# Shaping a nanobody against a DUF2256 protein

One arginine stands out on the target, a DUF2256 domain-containing protein from Xanthomonadales: it sits on a strand, where the starting nanobody meets it with a salt bridge, hydrogen bonds and close packing.

Target sequence: MAEPEIYCPLCAWRPLGSSRWLCSRRMGGCGTQWNTFWTGGVCPGCGYRWEITACLACRKFSLHRDWYHWPEPQTQGEQQEQELETSSH

Starting nanobody (VHH): QVQLVESGGGLVQPGGSLRLSCAASGRTSSNYTDNWVRQPPGKGLEWVSGIDSKDGETTYADSVEGRFTIIRDNDKKMVYLQMTSLKTEDTAVYYCARTSEDDSRPDYEGQGTQVTVSS

This is the structural model for those sequences.
Amino acid sequence: MAEPEIYCPLCAWRPLGSSRWLCSRRMGGCGTQWNTFWTGGVCPGCGYRWEITACLACRKFSLHRDWYHWPEPQTQGEQQEQELETSSH
Amino acid sequence: QVQLVESGGGLVQPGGSLRLSCAASGRTSSNYTDNWVRQPPGKGLEWVSGIDSKDGETTYADSVEGRFTIIRDNDKKMVYLQMTSLKTEDTAVYYCARTSEDDSRPDYEGQGTQVTVSS
């Protein structure tokens, strides 16, 4: 399985290995700083699951899961994917 | 460092309106976004709206677009969230948060403000 590419879904900024996010105490976190993509958004200090992620370049929040971009597989479910795409729009 | 303090929450009936306020104080970078984020009971955080410091661009989550308006008053150092057509699913603790280019983390110290939409 190919690994996903990780970049901001809004501006395409790619996190650095040195990038850090905060498990904010005022929103229920513990103050740990880490690269959120090491853990899929889960704080290693307290287990808080961060479902939104602030982009460090464009400063906008987006869903954490939208940062993961998989290469398109060889299409065998093309009609099924078309139906899902059409129903979503 | 910037300090952000939320206020204006309360109990409101479905279809009602409410305006949340966020008072900003302290040091401010020149390039930032102010945001509203909420946490419904028993759920994770959900981004609601943002407004850019430079061009004033506003953005909204699909679930609130057309019902909520984010407003900045730079003279008073205030950000507001005007909420209309409130629904029970808007029940949450609301937080304001500032994101900046110079800081890899949102900065804020407030406790949030509770909005309850109930019959």

That residue is the target's Arg59. The site also includes a hydrophobic patch of Met27, Trp50, Ile52 and Phe61, and a loop bearing Ser24, Arg25 and Arg26. Numbering runs sequentially along each chain and follows no antibody scheme.

All structures and effects described here come from computation, with no experimental measurement. Each step makes replacements in the reference, the leading design so far, and is compared with it.

## 1. S104D and R105I

Q: In the binder's CDR3 loop, Ser104 has no consistent target contact, and Arg105 only grazes the target's Leu22 and Gln33. What do S104D and R105I do?

A: The modelled interaction gets much stronger, and both replacements enter the reference. Ile105 rests against the target's Arg20 and Leu22, while Asp104 finds no regular partner. Removing a positive charge and adding a negative one probably suits this arginine-rich site, though neither replacement can be credited alone.

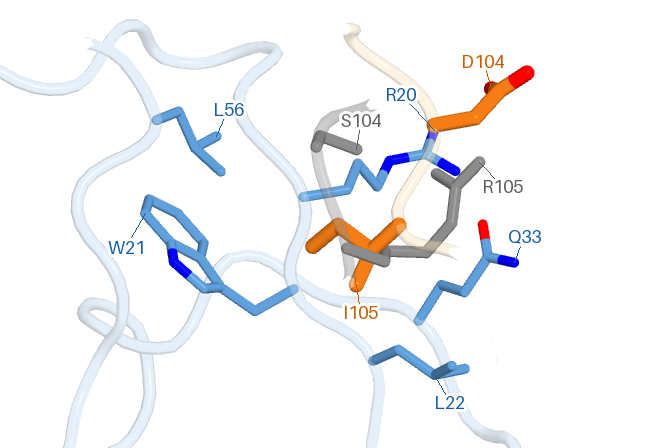
S104D and R105I near the target's Arg20, Leu22 and Gln33, with old side chains gray, new ones orange and target residues blue. The close-ups each come from a single predicted structure, whose polar contacts are dashed; only those that persist from model to model count as bonds in the text.

## 2. T99K and D107H

Q: The binder's Thr99 lies against the target's Arg59 and Phe61 and hydrogen-bonds to the Arg59 backbone. Across CDR3, Asp107 touches the target's Leu22 and hydrogen-bonds to Ser24 and the Arg25 backbone. How do T99K and D107H fare?

A: They make the modelled interaction much weaker, so the reference stays. The variant cannot be placed reliably, leaving its contacts unknown. A long, positive lysine beside the target's Arg59 and the loss of an acid near its basic loop could both contribute.

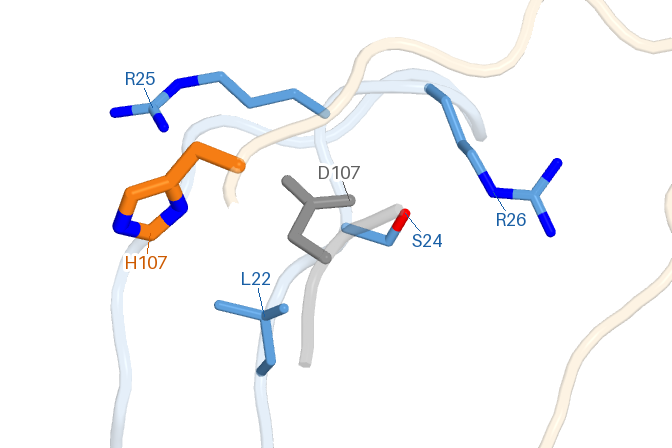
D107H, overlaid on the earlier pose, with the target's Leu22, Ser24, Arg25 and Arg26.

## 3. S100D and E101S

Q: In CDR3, Ser100 brushes the target's Arg59, while Glu101 packs against it and forms a salt bridge. What if S100D and E101S shift the acid one position?

A: A much weaker modelled interaction results, and the pair is dropped. Ser101 still lies against the target's Arg59 but has no salt bridge, and Asp100 only skims Leu56 and Arg59. Net charge is unchanged, which suggests that the acid's placement matters.

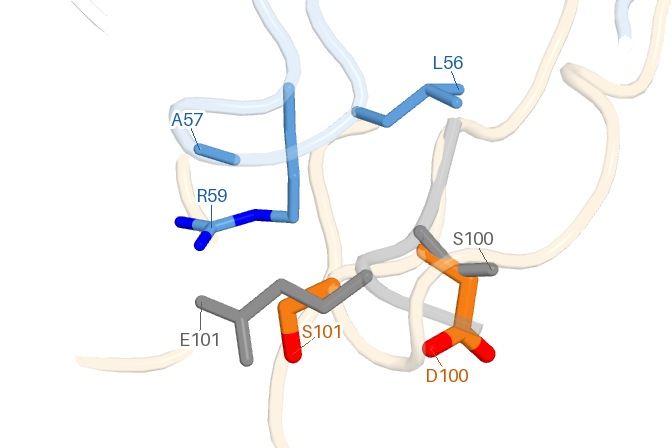
S100D and E101S beside the target's Leu56, Ala57 and Arg59.

## 4. Y32Q and N35L

Q: Tyr32 in the binder's CDR1 lightly touches the target's Arg59, and the binder's Asn35 rests on the target's Phe61. What follows from Y32Q and N35L?

A: The modelled interaction becomes far weaker, and neither is kept. No dependable pose emerges. Leucine might seem a good partner for phenylalanine, but its shape may fit poorly here, or losing the tyrosine ring may unsettle the binder's loops.

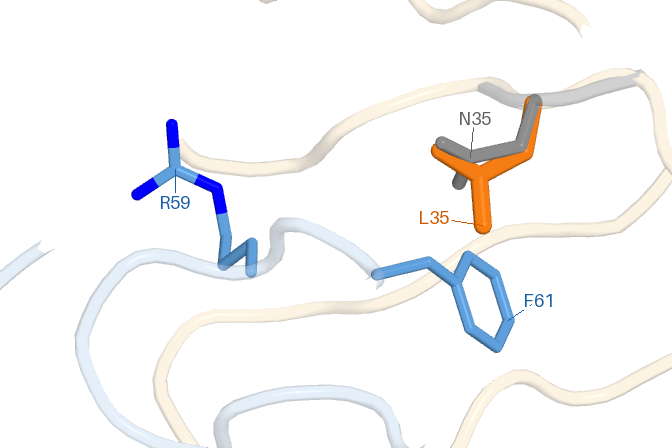
N35L, superimposed on the earlier pose, near the target's Arg59 and Phe61.

## 5. T99R

Q: The binder's Thr99 touches the target's Phe61 and hydrogen-bonds to the Arg59 backbone. What does T99R do?

A: It leaves the modelled interaction much weaker, with no trustworthy placement, and is discarded. Like lysine, arginine is long and positive, so it probably crowds a snug position and repels the target's Arg59.

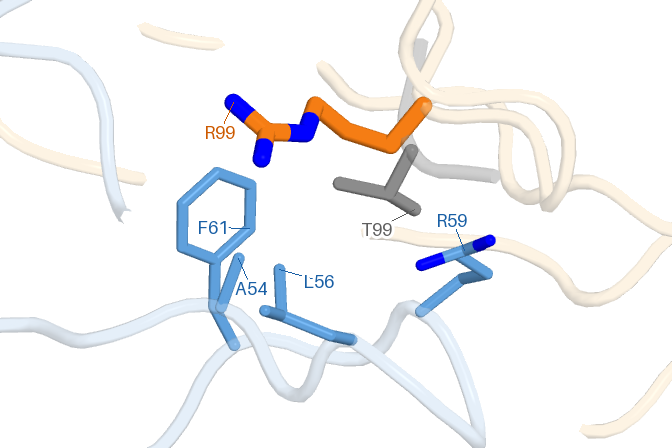
T99R among the target's Ala54, Leu56, Arg59 and Phe61.

## 6. T33A

Q: Thr33 in CDR1 hydrogen-bonds to the target's Arg59. What happens when T33A removes its hydroxyl?

A: The modelled interaction gets weaker, and Thr33 stays. Ala33 packs against the target's Arg59, as the binder's Asn31 now does too, but the hydrogen bond is gone. Packing apparently does not make up for that polar contact.

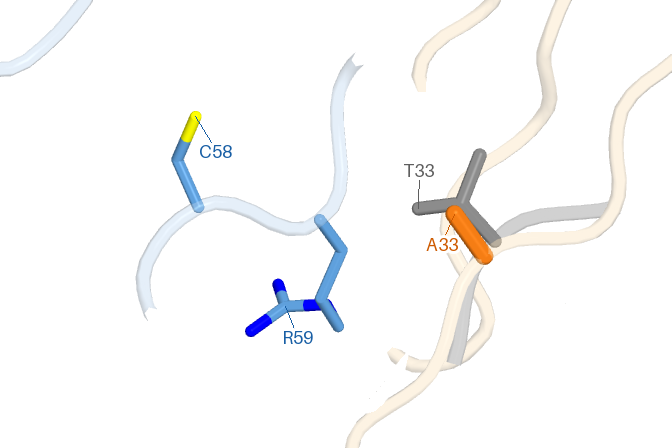
T33A next to the target's Cys58 and Arg59.

## 7. I105Y and P106A

Q: The binder's Ile105 leans on the target's Arg20 and Leu22, and its neighbour Pro106 just reaches that leucine. How do I105Y and P106A compare?

A: This pair gives a weaker modelled interaction and is set aside. Tyr105 only brushes the target's Leu22 and Phe61, and Ala106 makes no lasting contact. The bulky ring may fit less well than isoleucine, although the alanine could also be responsible.

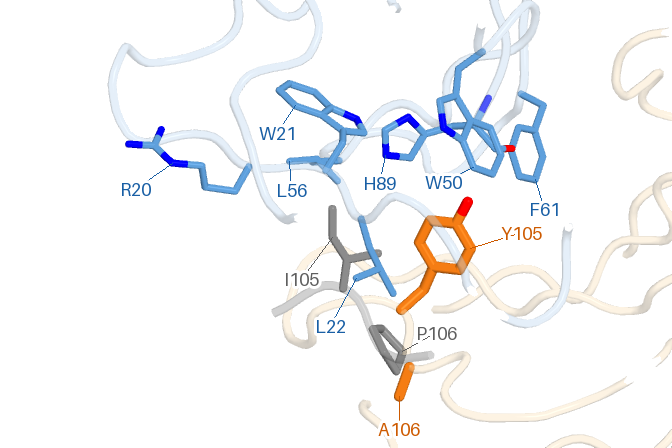
I105Y and P106A with target residues including Arg20, Leu22 and Phe61.

## 8. I105V

Q: I105V trims one carbon from the binder side chain that meets the target's Arg20 and Leu22. What is the effect?

A: The modelled interaction weakens, so the reference keeps isoleucine. Val105 holds on to the target's Leu22 but loses Arg20. With the loop as it stands, that shorter reach may account for the difference.

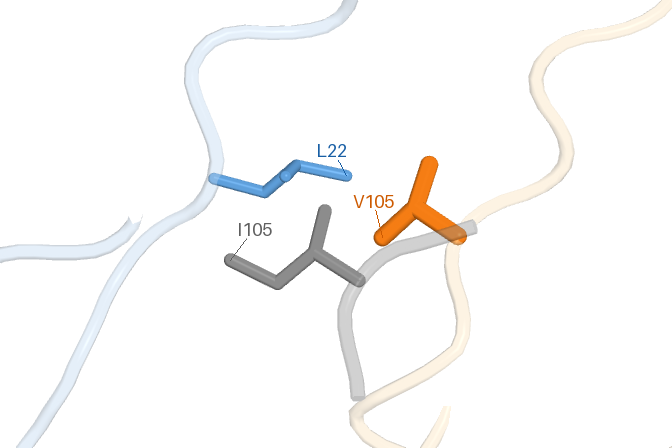
I105V at the target's Leu22, with the old binder overlaid on the new pose.

## 9. S100Y

Q: Ser100 in CDR3 makes only glancing contact with the target's Arg59. What comes of S100Y?

A: The modelled interaction gets stronger, and Tyr100 joins the reference. The tyrosine merely skims the target's Cys55, Leu56 and Arg59, but the binder's Asp102 gains a backbone-to-backbone hydrogen bond with the target's Leu56. The ring may act indirectly, settling CDR3 into a shape that allows this bond.

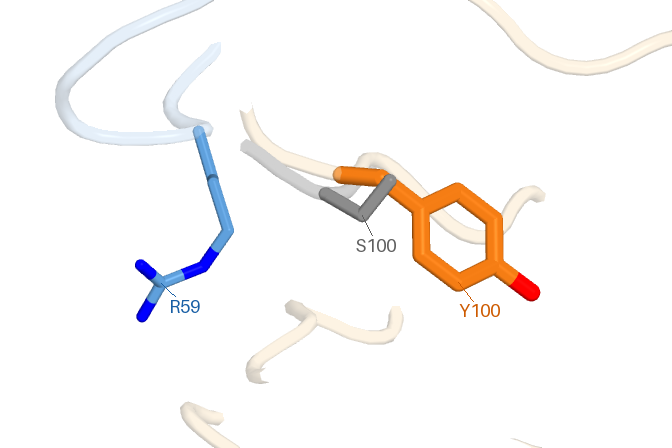
S100Y beside the target's Arg59.

## 10. T59V and D102I

Q: The binder's Thr59 has no regular target contact, while its Asp102 makes that backbone bond with the target's Leu56. What do the hydrophobic replacements T59V and D102I bring?

A: They bring a much weaker modelled interaction and an uncertain pose, and the reference is unchanged. A backbone bond needs no particular side chain, but branched isoleucine could distort the loop, and it removes a negative charge. The valine's share is unknown.

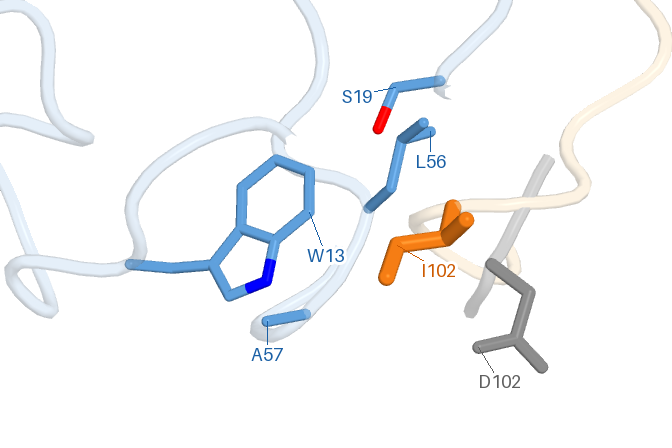
D102I, placed on the earlier pose, with the target's Trp13, Ser19, Leu56 and Ala57.

## 11. Y32D

Q: The binder's Tyr32 hardly touches the target's Arg59. What if Y32D puts an acid there?

A: The modelled interaction is far weaker, and tyrosine is retained. There is no reliable pose, and the faint original contact does not explain the loss. Since both variants lacking Tyr32 fare badly, its ring may support the binder's own structure.

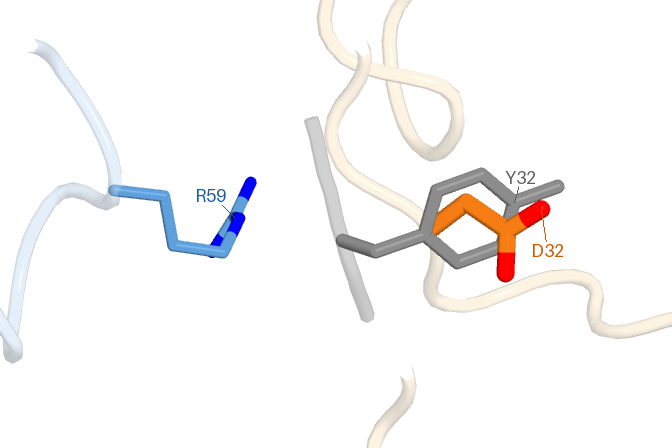
Y32D, overlaid on the earlier pose, near the target's Arg59.

## 12. T99E and E101D

Q: In CDR3, Thr99 fits against the target's Arg59 and Phe61, and Glu101 forms a salt bridge with that arginine. Where do T99E and E101D lead?

A: They lead to a much weaker modelled interaction, with no settled placement, and are not carried forward. Long side chains of either charge have now fared poorly at binder position 99, hinting at limited room. Shortening the acid at 101 may also pull it out of reach.

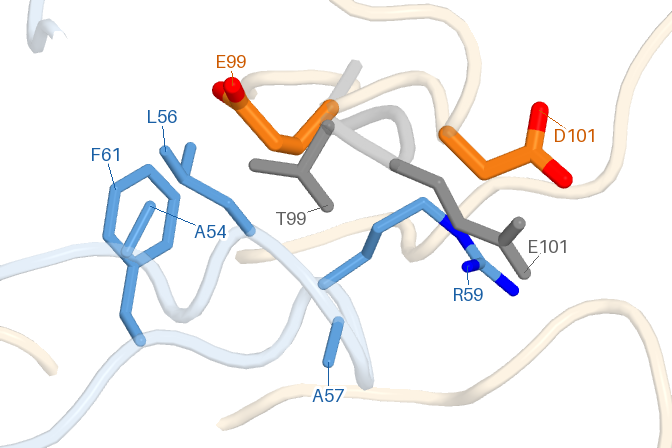
T99E and E101D with target residues including Ala54, Arg59 and Phe61.

## 13. D107L

Q: The binder's Asp107 hydrogen-bonds to the target's Ser24. How does D107L, similar in shape but nonpolar, perform?

A: The modelled interaction weakens sharply, so Asp107 remains. The new contacts cannot be assigned with confidence. Leucine's side chain cannot hydrogen-bond and, like the earlier histidine, lacks the negative charge that probably suits the target's Arg25 and Arg26.

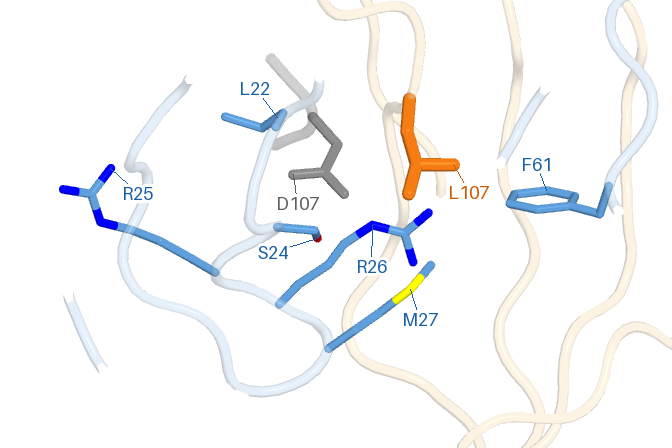
D107L, set on the earlier pose, near the target's Ser24, Arg25 and Arg26.

## 14. P106S

Q: Pro106 in CDR3 grazes the target's Leu22. What does P106S change?

A: The modelled interaction grows stronger, and Ser106 becomes part of the reference. Serine touches the target's Leu22 just as lightly, so the contacts offer no explanation. A more flexible, polar residue may help the loop settle.

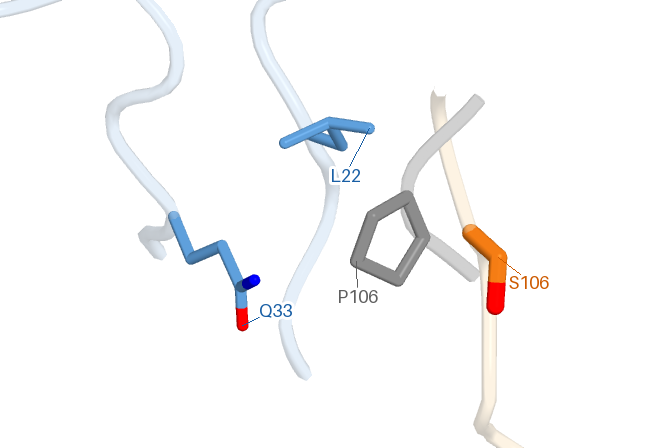
P106S near the target's Leu22 and Gln33.

## 15. D52Y

Q: Asp52 in the binder's CDR2 forms a salt bridge with the target's Arg59. What happens with D52Y?

A: The replacement makes the modelled interaction much weaker and is dropped. No clear pose is found. Aromatic rings can stack on arginine, but this position seems to call for a small, charged partner.

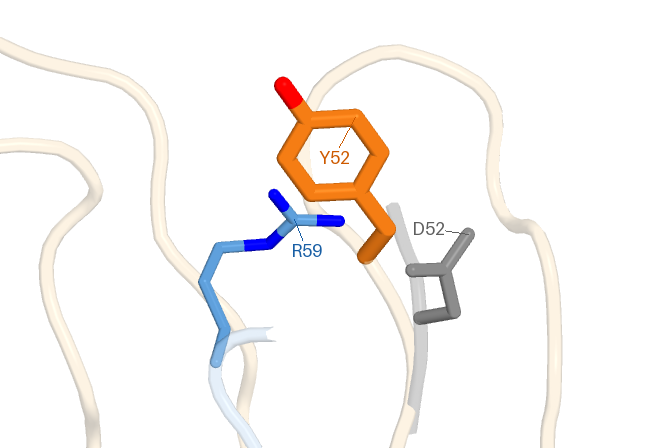
D52Y beside the target's Arg59.

## 16. N31D and E101S

Q: In the current reference, the binder's Asn31 brushes the target's Arg59, and the binder's Glu101 lies against it. How do N31D and E101S fare together?

A: The modelled interaction gets much weaker, and the reference stands. Both new residues only graze the target's Arg59, with Ser101 also skimming its Leu56 and Ala57. The binder's Gln39 loses a hydrogen bond to the target's Tyr48. An acid in CDR1 apparently cannot stand in for the one in CDR3.

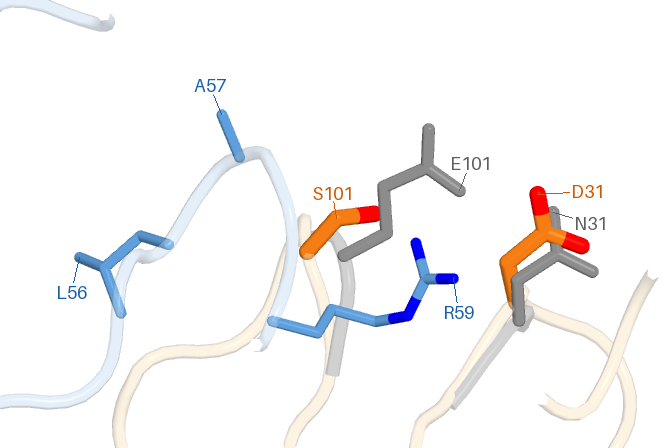
N31D and E101S with the target's Leu56, Ala57 and Arg59.

## 17. E101S

Q: With the binder's Glu101 resting on the target's Arg59, what does E101S do alone?

A: On its own it yields a much weaker modelled interaction, so Glu101 stays. Serine still packs against the target's Arg59, but the binder's Tyr95 loses its hydrogen bond to the backbone of the target's Arg26. Removing the long acid may reduce attraction and shift the whole binder, which could also account for steps 3 and 16.

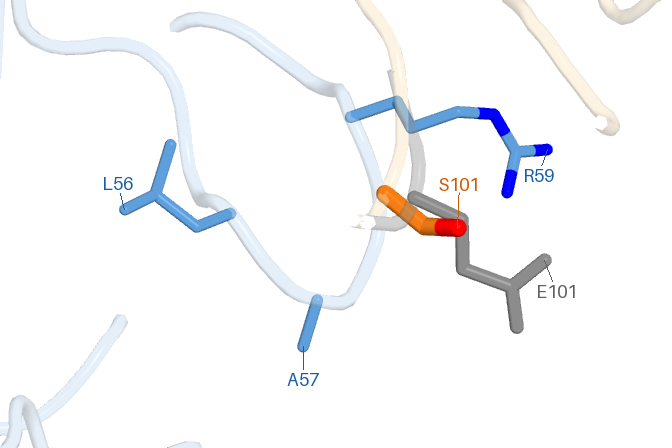
E101S beside the target's Leu56, Ala57 and Arg59.

## 18. T33A and E101S

Q: The binder meets the target's Arg59 through a hydrogen bond from Thr33 and packing from Glu101. What results from combining T33A and E101S?

A: The modelled interaction comes out far weaker, and neither is adopted. Both new side chains make only faint contact with the target's Arg59. The binder's Thr99 gains packing against the target's Ala54, but its Gln39 and Tyr95 lose their hydrogen bonds to the target. Loosening the hold on this arginine seems to disturb the wider interface.

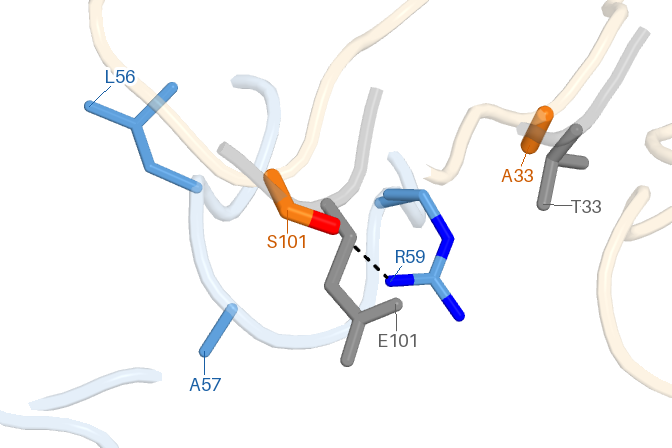
T33A and E101S near the target's Leu56, Ala57 and Arg59.

## 19. I105S

Q: The binder's Ile105 now only brushes the target's Leu22. What does the small, polar replacement I105S do?

A: The modelled interaction stays about the same, and the reference keeps Ile105. Ser105 lightly touches the target's Leu22 and Gln33. With Tyr100 and Ser106 in the loop, there seems to be little packing left to lose here.

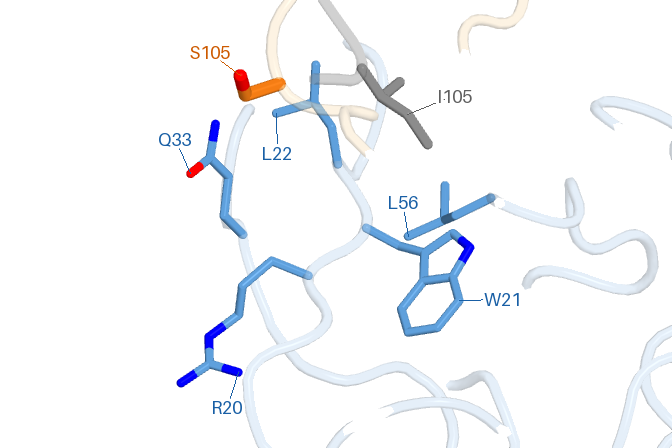
I105S with target residues including Arg20, Leu22 and Gln33.

## What this target wants

The best design overall carries S100Y, S104D, R105I and P106S. Its modelled interaction is much stronger than the starting design's, and its interface is predicted with confidence.

Final sequence: QVQLVESGGGLVQPGGSLRLSCAASGRTSSNYTDNWVRQPPGKGLEWVSGIDSKDGETTYADSVEGRFTIIRDNDKKMVYLQMTSLKTEDTAVYYCARTYEDDDISDYEGQGTQVTVSS

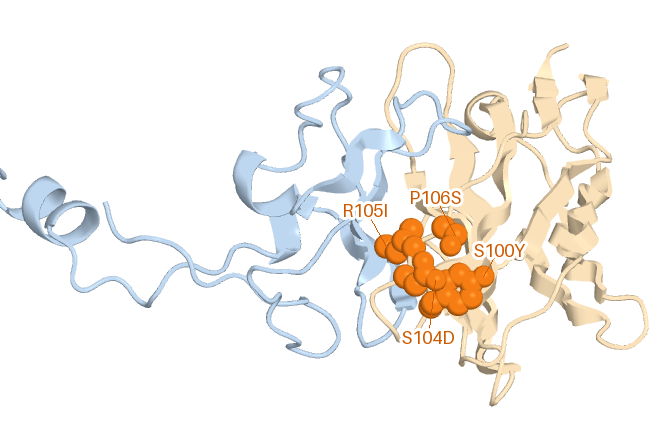
The whole final complex, with the target pale blue, the binder pale orange and the side chains that differ from the start as orange spheres.

The predictions favor surrounding the target's Arg59 with well-placed polar binder residues: a hydroxyl at 33, a short acid at 52, a compact threonine at 99 and a long acid at 101. They also favor Asp107, which in the final model hydrogen-bonds to the target's Ser24 and Arg25 backbone and forms a salt bridge with Arg26.

The binder's Val37 and Leu45 cover the hydrophobic patch, helped by Asn35, Trp47 and Tyr95, while its Glu6 and Glu57 pair with the target's Arg26 and Lys60, respectively. No step tests these contacts individually. The models also prefer tyrosine at binder positions 32 and 100 and serine at 106, perhaps for loop shape. Position 105 depends on context: isoleucine beats valine in an earlier loop, yet serine roughly matches it in the final one.

The predictions argue against long side chains at binder position 99, against losing Tyr32 or the Thr33 hydroxyl, and against removing the acids at 52, 101 or 107. Negative charge appears to suit this basic site, but its position matters.